The starting design was an 87-residue minibinder that laid two helices against a mostly helical face of its target, a bacterial GIY-YIG domain-containing protein. All structures and outcomes here come from a structural model, so they are plausible predictions that no experiment has checked.

Target sequence: MAGVIKGVLREELNNSIRMKKAYERELKKLPPGNISIKKIRGHYYSYRVQREGKRVRFFYIGKTSKKAWEKHSEAKEVRAKYKKLLSQVKKQIRFLKGALRGKEAI

Starting binder: NNDLIDESIKIVATARKKVRMIAAMIRPLRKALSSSDDDDEAAKIFKKLRPYFSKLRILIAMLRFREKQLRELLEDDEDDDDDDDDD

The two are predicted to dock like this:
């Protein structure tokens, strides 16, 4: 009976790892997160975003389109969603690994 | 995205089945404990049950996690709702 439960927990760990990889694949399909497109008085301007310690710097790339801005905005929301899901499943993987070692209290 | 949602639905369904399976495996021991007249026999049965309760609790937590992830995958975020917000 104990071996059956350990087998079940191992299968669920594998399922969580599969979901983690699926979320990572979805994130790779999205445009790079270091681009920002700003709408200013009906015109759209693209910037590269670079983090330098506590500061964020913007490097102008060029003028772009409303269509690119809409696509970028949608991608930003999708990225945030999958990053949240990925963070959660990584925590669950750590939890399940602990449970398989028998150290998890619950 | 439909493929990811379908896979998550299957994983939730499988997790529910596994929780039911473990609960069913525990049921005869719970019945034997409730019918036991002998304190020494009851203690032996309870000792066998304790690790299964711990593992079942872990599996239920995992099921709740998968249900949460599926719910978040299904969340509709395409449009803002109109607020009827008059001053």
């Amino acid at each position: 009976m104990a071996g059956v439960i350990k087998g079940v927990l191992r299968e669920e760990l594998n399922n969580s790892i599969r979901m983690k990889k699926a979320y990572e694949r979805e994130l790779k399909k999205l445009p790079p997160g270091n681009i920002s497109i700003k709408k200013i008085r009906g015109h759209y301007y693209s910037y590269r975003v670079q983090r330098e310690g506590k500061r964020v710097r913007f490097f102008y790339i060029g003028k772009t389109s409303k269509k690119a801005w809409e696509k970028h905005s949608e991608a930003k929301e999708v990225r945030a969603k999958y990053k949240k899901l990925l963070s959660q499943v990584k925590k669950q993987i750590r939890f399940l690994k602990g449970a398989l070692r028998g150290k998890e209290a619950i | 995205n439909n493929d990811l949602i379908d896979e998550s639905i299957k994983i939730v369904a499988t997790a529910r089945k596994k929780v039911r399976m473990i609960a069913a495996m525990i049921r005869p021991l719970r019945k034997a404990l409730s019918s036991s007249d002998d304190d020494d026999e009851a203690a032996k049965i309870f000792k066998k049950l304790r690790p299964y309760f711990s593992k079942l609790r872990i599996l239920i937590a995992m099921l709740r996690f998968r249900e949460k992830q599926l719910r978040e995958l299904l969340e509709d975020d395409e449009d803002d709702d109109d607020d009827d917000d008059d001053d």

On the binder's first helix, L4, E7 and I11 gathered around target M19, while K18 formed salt bridges with target E11 and E12. On the second, Y52, K55 and L59 covered nonpolar residues near the target's N-terminus, R66 paired with target E12, and F65 and Q69 met the helix carrying target Q88. Each step made substitutions in the best design so far, called the reference.

## Step 1: N1R, L4E and F65Y

With N1R, L4E and F65Y, computed binding went down sharply, and the binder could no longer be placed reliably. N1 had hydrogen-bonded to target Y82, L4 had nestled against target M19, Y23 and Y82, and F65 had covered target Q88, V89 and Q92. A charged glutamate probably suited the leucine's greasy surroundings poorly, though its effect was not isolated.

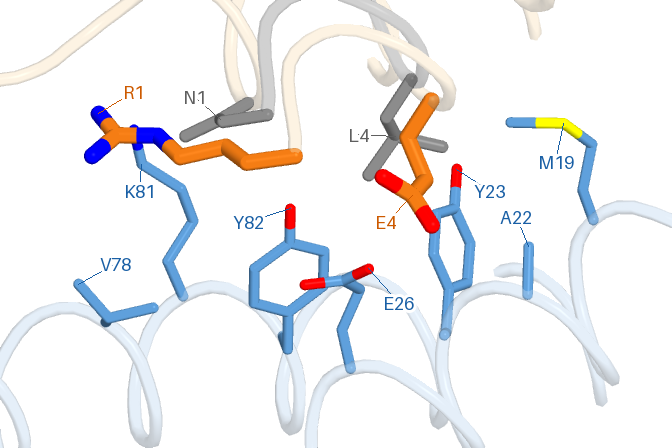
Binder L4E and N1R near target M19, Y23 and Y82, with old side chains gray, new ones orange and target residues blue. The close-ups each come from a single predicted structure, whose polar contacts are dashed; a bond that most other predictions lack is treated as absent in the text.

## Step 2: K55R, I58N and F65D

Predicted binding was far weaker after K55R, I58N and F65D, all on the second helix. R55 still reached target I5, but N58 kept only F95 of its target partners F95 and A99. D65 merely grazed target Q92, and nearby binder Q69 lost hydrogen bonds. Trading hydrophobic side chains for short polar ones likely removed useful packing.

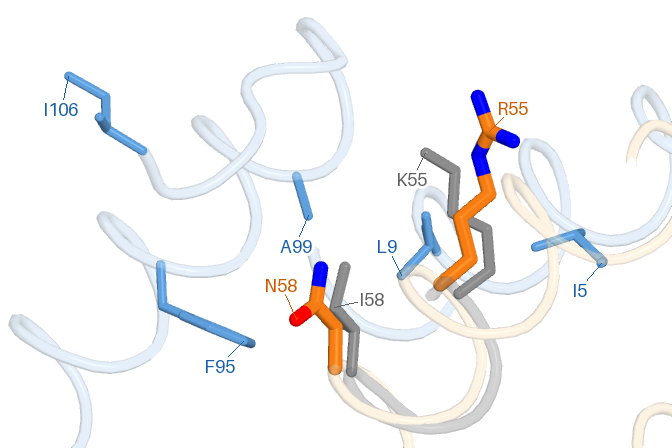
Binder I58N and K55R beside target I5, F95 and A99.

## Step 3: K18T, M62V and Q69P

K18T, M62V and Q69P sent computed binding far down, leaving no dependable model of the complex. K18 and M62 had both contacted target E12, while Q69 had hydrogen-bonded to target Y23, Q88 and the backbone of L85. Proline cannot make those side-chain bonds and tends to break helices, which made it a plausible culprit.

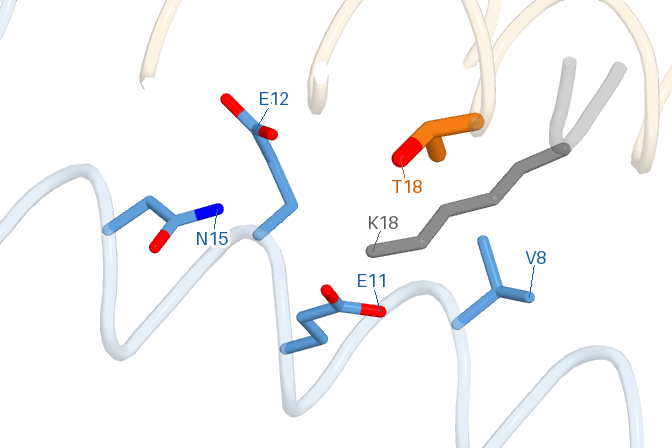
Binder K18T facing target V8, E11, E12 and N15.

## Step 4: E7M and Y52F

Predicted binding was stronger with E7M and Y52F, and both were carried into the new reference. On the first helix, M7 gave up a salt bridge to target R18 and lay against both R18 and M19, while binder S8 also reached target M19. F52 kept the tyrosine's contacts with target M1 and I5. Both sites may suit less polar side chains, but either substitution could have supplied the gain.

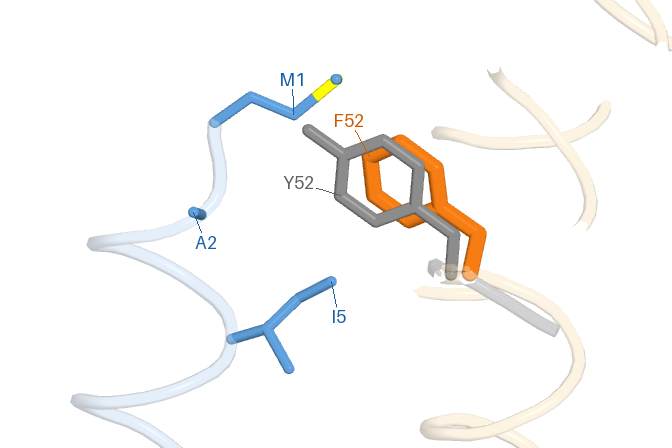
Binder Y52F next to target M1, A2 and I5.

## Step 5: R57W and Q69Y

The pair R57W and Q69Y made predicted binding much weaker, and the binder's position became uncertain. R57 had made no lasting contact with the target, so suspicion fell more on Q69Y. A bulky, rigid tyrosine may not fit where glutamine had bridged target Y23 and Q88.

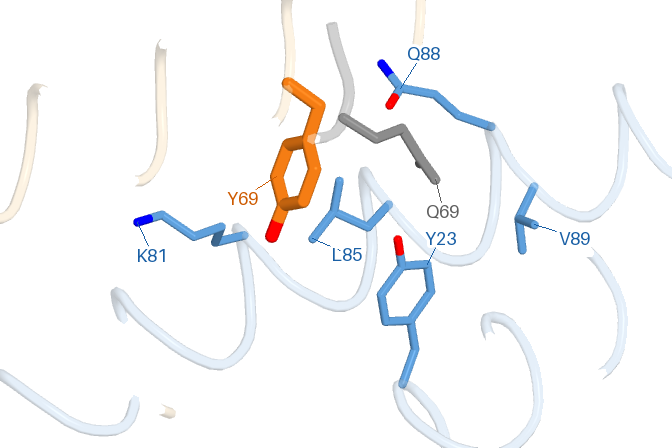
Binder Q69Y among target Y23, L85, Q88 and V89.

## Step 6: L4F and F65Y

Computed binding dropped steeply with L4F and F65Y, and no trustworthy arrangement emerged. Both enlarged side chains that were already in contact, L4 with target Y23 and Y82, and F65 with target Q88, V89 and Q92. Crowding or a poorly placed hydroxyl could explain it. F65Y had now featured in two large losses, though never alone.

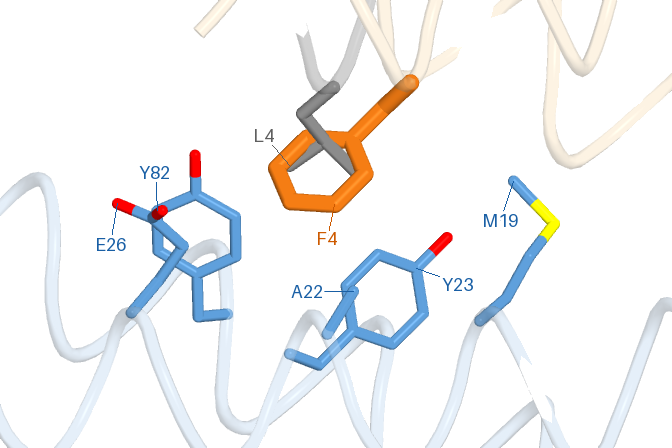
Binder L4F near target M19, A22, Y23 and Y82.

## Step 7: M7E, K18L and R66I

Together, M7E, K18L and R66I left predicted binding far weaker, with no clear docking position. Position 7 reverted to glutamate, and the other substitutions removed the positive charges that had paired with target E11 and E12. Facing that acidic patch with purely hydrophobic side chains was probably costly.

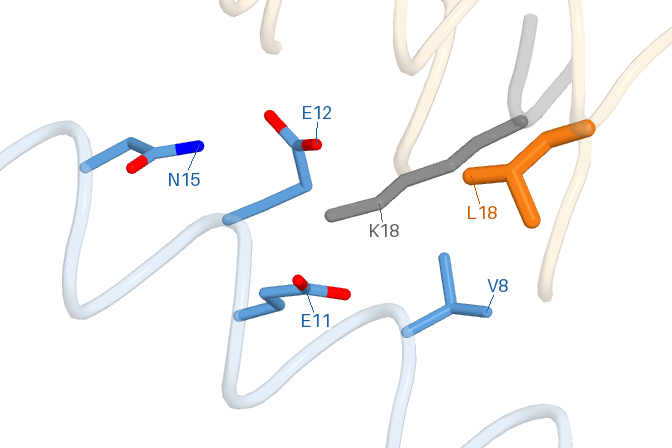
Binder K18L, laid onto the earlier design's pose, beside target V8, E11, E12 and N15.

## Step 8: A15G, R66K and E75P

Computed binding went down with A15G, R66K and E75P. K66 kept the salt bridge to target E12 and hydrogen-bonded to target S16 and Q92, so it looked like a reasonable replacement. G15 and P75 lost faint contacts with target E12 and K81, respectively, and binder L73 lost its backbone hydrogen bond to that lysine. Glycine may have loosened the first helix, and proline may have distorted the end of the second.

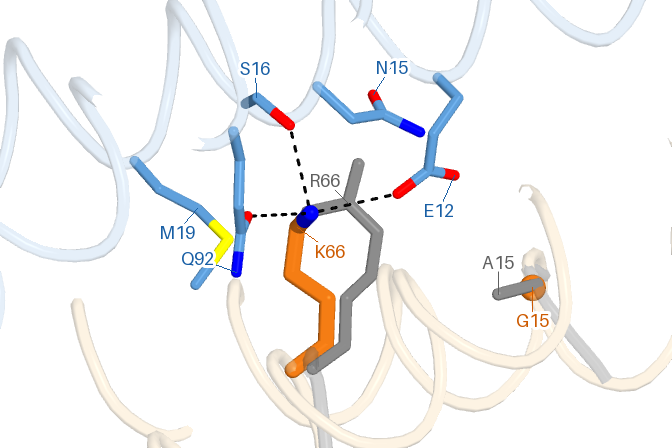
Binder R66K and A15G with target E12, S16, M19 and Q92.

## Step 9: M62A and Q69I

M62A and Q69I produced a large fall in computed binding, and the model could not settle on a complex. In the reference, M62 had leaned on target Q92 and L96, a long reach for alanine. Isoleucine at position 69 had no polar group to offer target Y23 or Q88, so both packing and hydrogen bonding probably suffered.

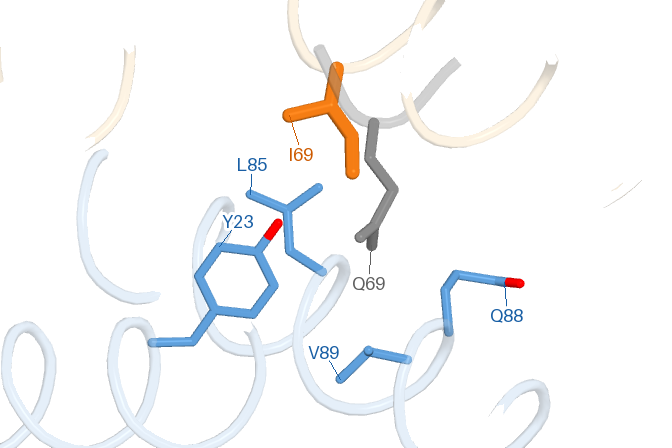
Binder Q69I amid target Y23, L85, Q88 and V89.

## Step 10: L59F and D76N

Predicted binding was essentially unchanged by L59F and D76N, and neither was kept. F59 rested on target V8 and L9 as leucine had, although binder F52 slipped off target I5. In the binder's tail, N76 lost only a marginal contact with target K81. The nonpolar patch apparently accepted a larger ring without rewarding it.

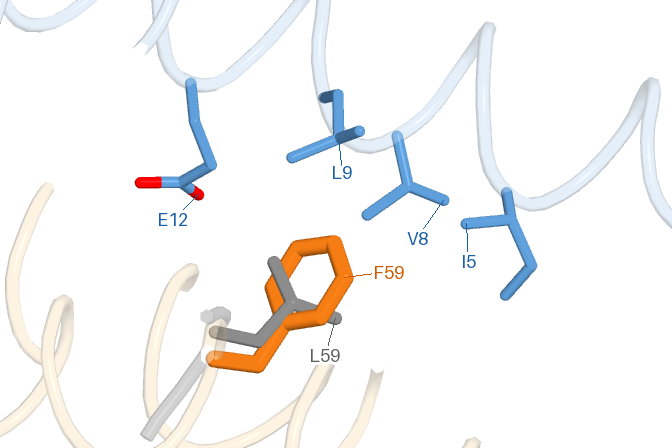
Binder L59F against target I5, V8, L9 and E12.

## Step 11: K68R and Q69L

After K68R and Q69L, predicted binding was weaker. K68 had only brushed target Q88, and R68 found no steady partner. L69 sat against target L85 and Q88 but made none of glutamine's hydrogen bonds, suggesting that filling this space was not enough.

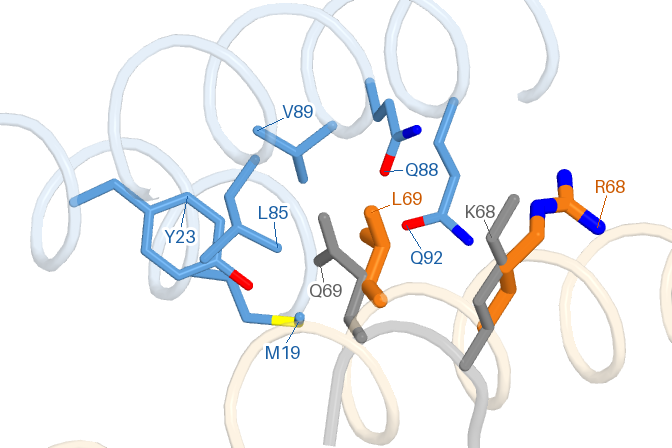
Binder Q69L and K68R near target Y23, L85 and Q88.

## Step 12: R66H and E72R

Computed binding fell a long way with R66H and E72R. H66 hydrogen-bonded to target E12 but lost the salt bridge and the bond to target S16. R72 retained the old contacts and added a hydrogen bond to target Q88, yet brought a positive charge close to target K84. That repulsion may have contributed, along with packing lost at target I5, M19 and F95.

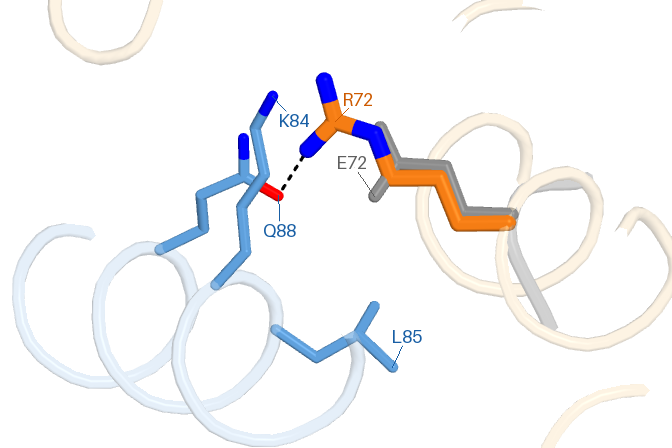
Binder E72R alongside target K84, L85 and Q88.

## Step 13: K18E, I22V and R66L

Predicted binding became far weaker with K18E, I22V and R66L, and the binder's placement was unreliable. I22 had scarcely reached target I5, so the charge changes were the likelier cause. Both positive partners of target E12 disappeared, and one became an acid that would be expected to repel it.

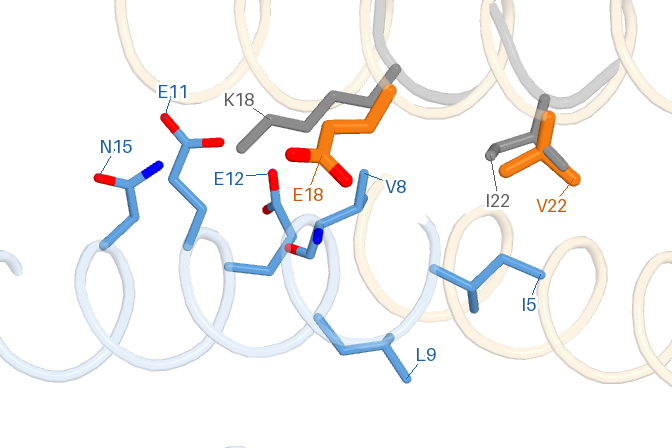
Binder K18E and I22V, laid onto the earlier design's pose, with target I5, V8, E11 and E12.

## Step 14: I11N, M62V and R66N

With I11N, M62V and R66N, computed binding went up, and this design became the reference. N11 only skimmed target N15 and M19, where isoleucine had packed. V62 met target E12 instead of Q92 and L96, and N66 gave up arginine's salt bridge and hydrogen bonds.

These local changes did not explain the gain. Elsewhere, however, binder L4 picked up target A22 and E26, and M7 also reached target A22, so the smaller side chains may have let the helices settle differently. The result also showed that R66 was dispensable in this combination, and that M62V, part of the loss in step 3, was not always harmful.

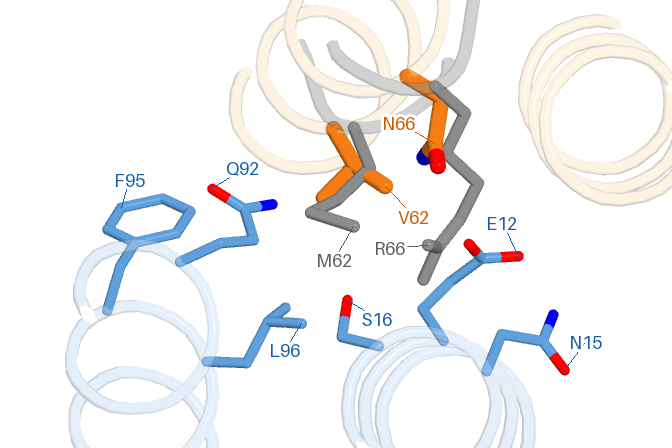
Binder M62V and R66N among target E12, S16, Q92 and L96.

## Step 15: A15D and D83R

A15D and D83R weakened predicted binding. On the first helix, D15 placed a negative charge beside target E12, which alanine had lightly touched, so repulsion was a likely factor. Position 83 in the tail had no stable target contact before or after, but binder D76 lost a salt bridge to target K81.

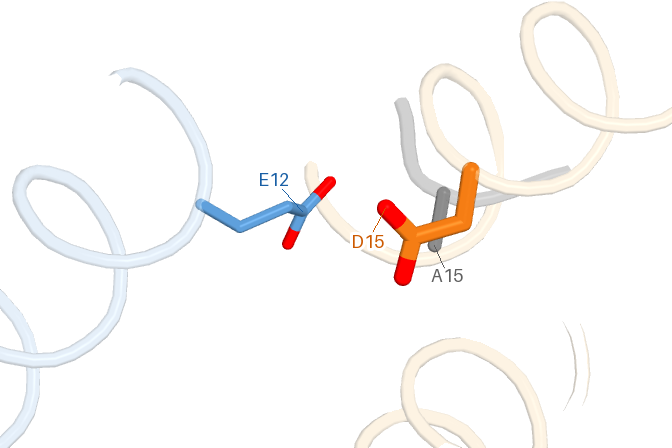
Binder A15D next to target E12.

## Step 16: K18Q, K55M and E72F

Computed binding held about level with K18Q, K55M and E72F, so the reference stayed. Q18 remained against target V8 and traded its salt bridges for a hydrogen bond to target E11. M55 extended its contacts from target I5 to V8 and L9, while F72 lay against target K84 and L85 and lost a hydrogen bond to Q88. Added packing may have offset the lost polar interactions.

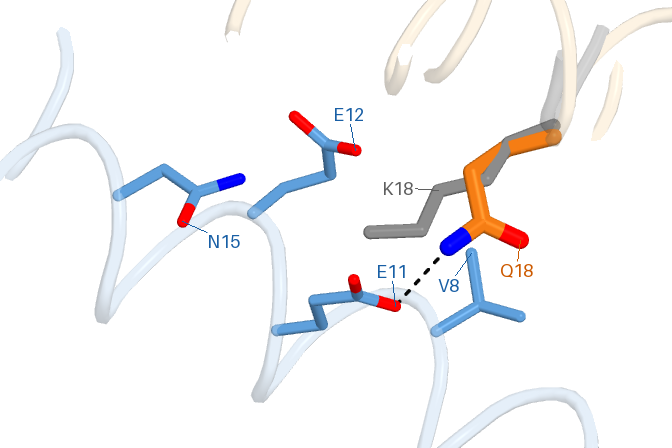
Binder K18Q opposite target V8, E11, E12 and N15.

## The resulting design

The best design came from step 14 and carried E7M, I11N, Y52F, M62V and R66N. Its predicted binding was far stronger than the starting design's, and its interface was modelled with confidence.

Final binder: NNDLIDMSIKNVATARKKVRMIAAMIRPLRKALSSSDDDDEAAKIFKKLRPFFSKLRILIAVLRFNEKQLRELLEDDEDDDDDDDDD

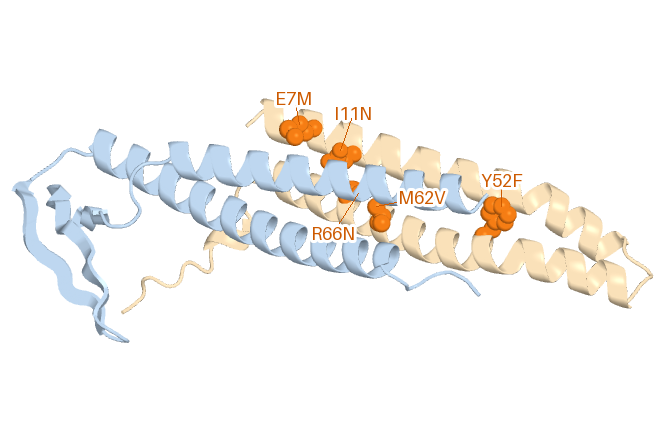
The whole final complex, with the target pale blue, the binder pale orange and side chains that differ from the start as orange spheres.

Because substitutions always came in groups, the preferences of single positions remained inferences. The predictions favored hydrophobic contacts along both binder helices: L4 and M7 around target M19, A22 and Y23; F52 and L59 over target M1, I5 and V8; I58 on target F95; and F65 across target Q88, V89 and Q92.

Among polar positions, they most consistently favored binder Q69, hydrogen-bonded to target Y23, Q88 and the L85 backbone, since every design that replaced it fared worse. Binder position 18 suited lysine facing target E11 and E12, with glutamine tolerated in one combination. Positions 11, 62 and 66 did well together with the compact side chains of asparagine, valine and asparagine.

The predictions went against designs with acids at binder positions 15 or 18 near target E12, arginine at 72 near target K84, or glycine or proline in the interface helices. They also favored keeping leucine at 4 and phenylalanine at 65 over the acidic or bulkier alternatives tried.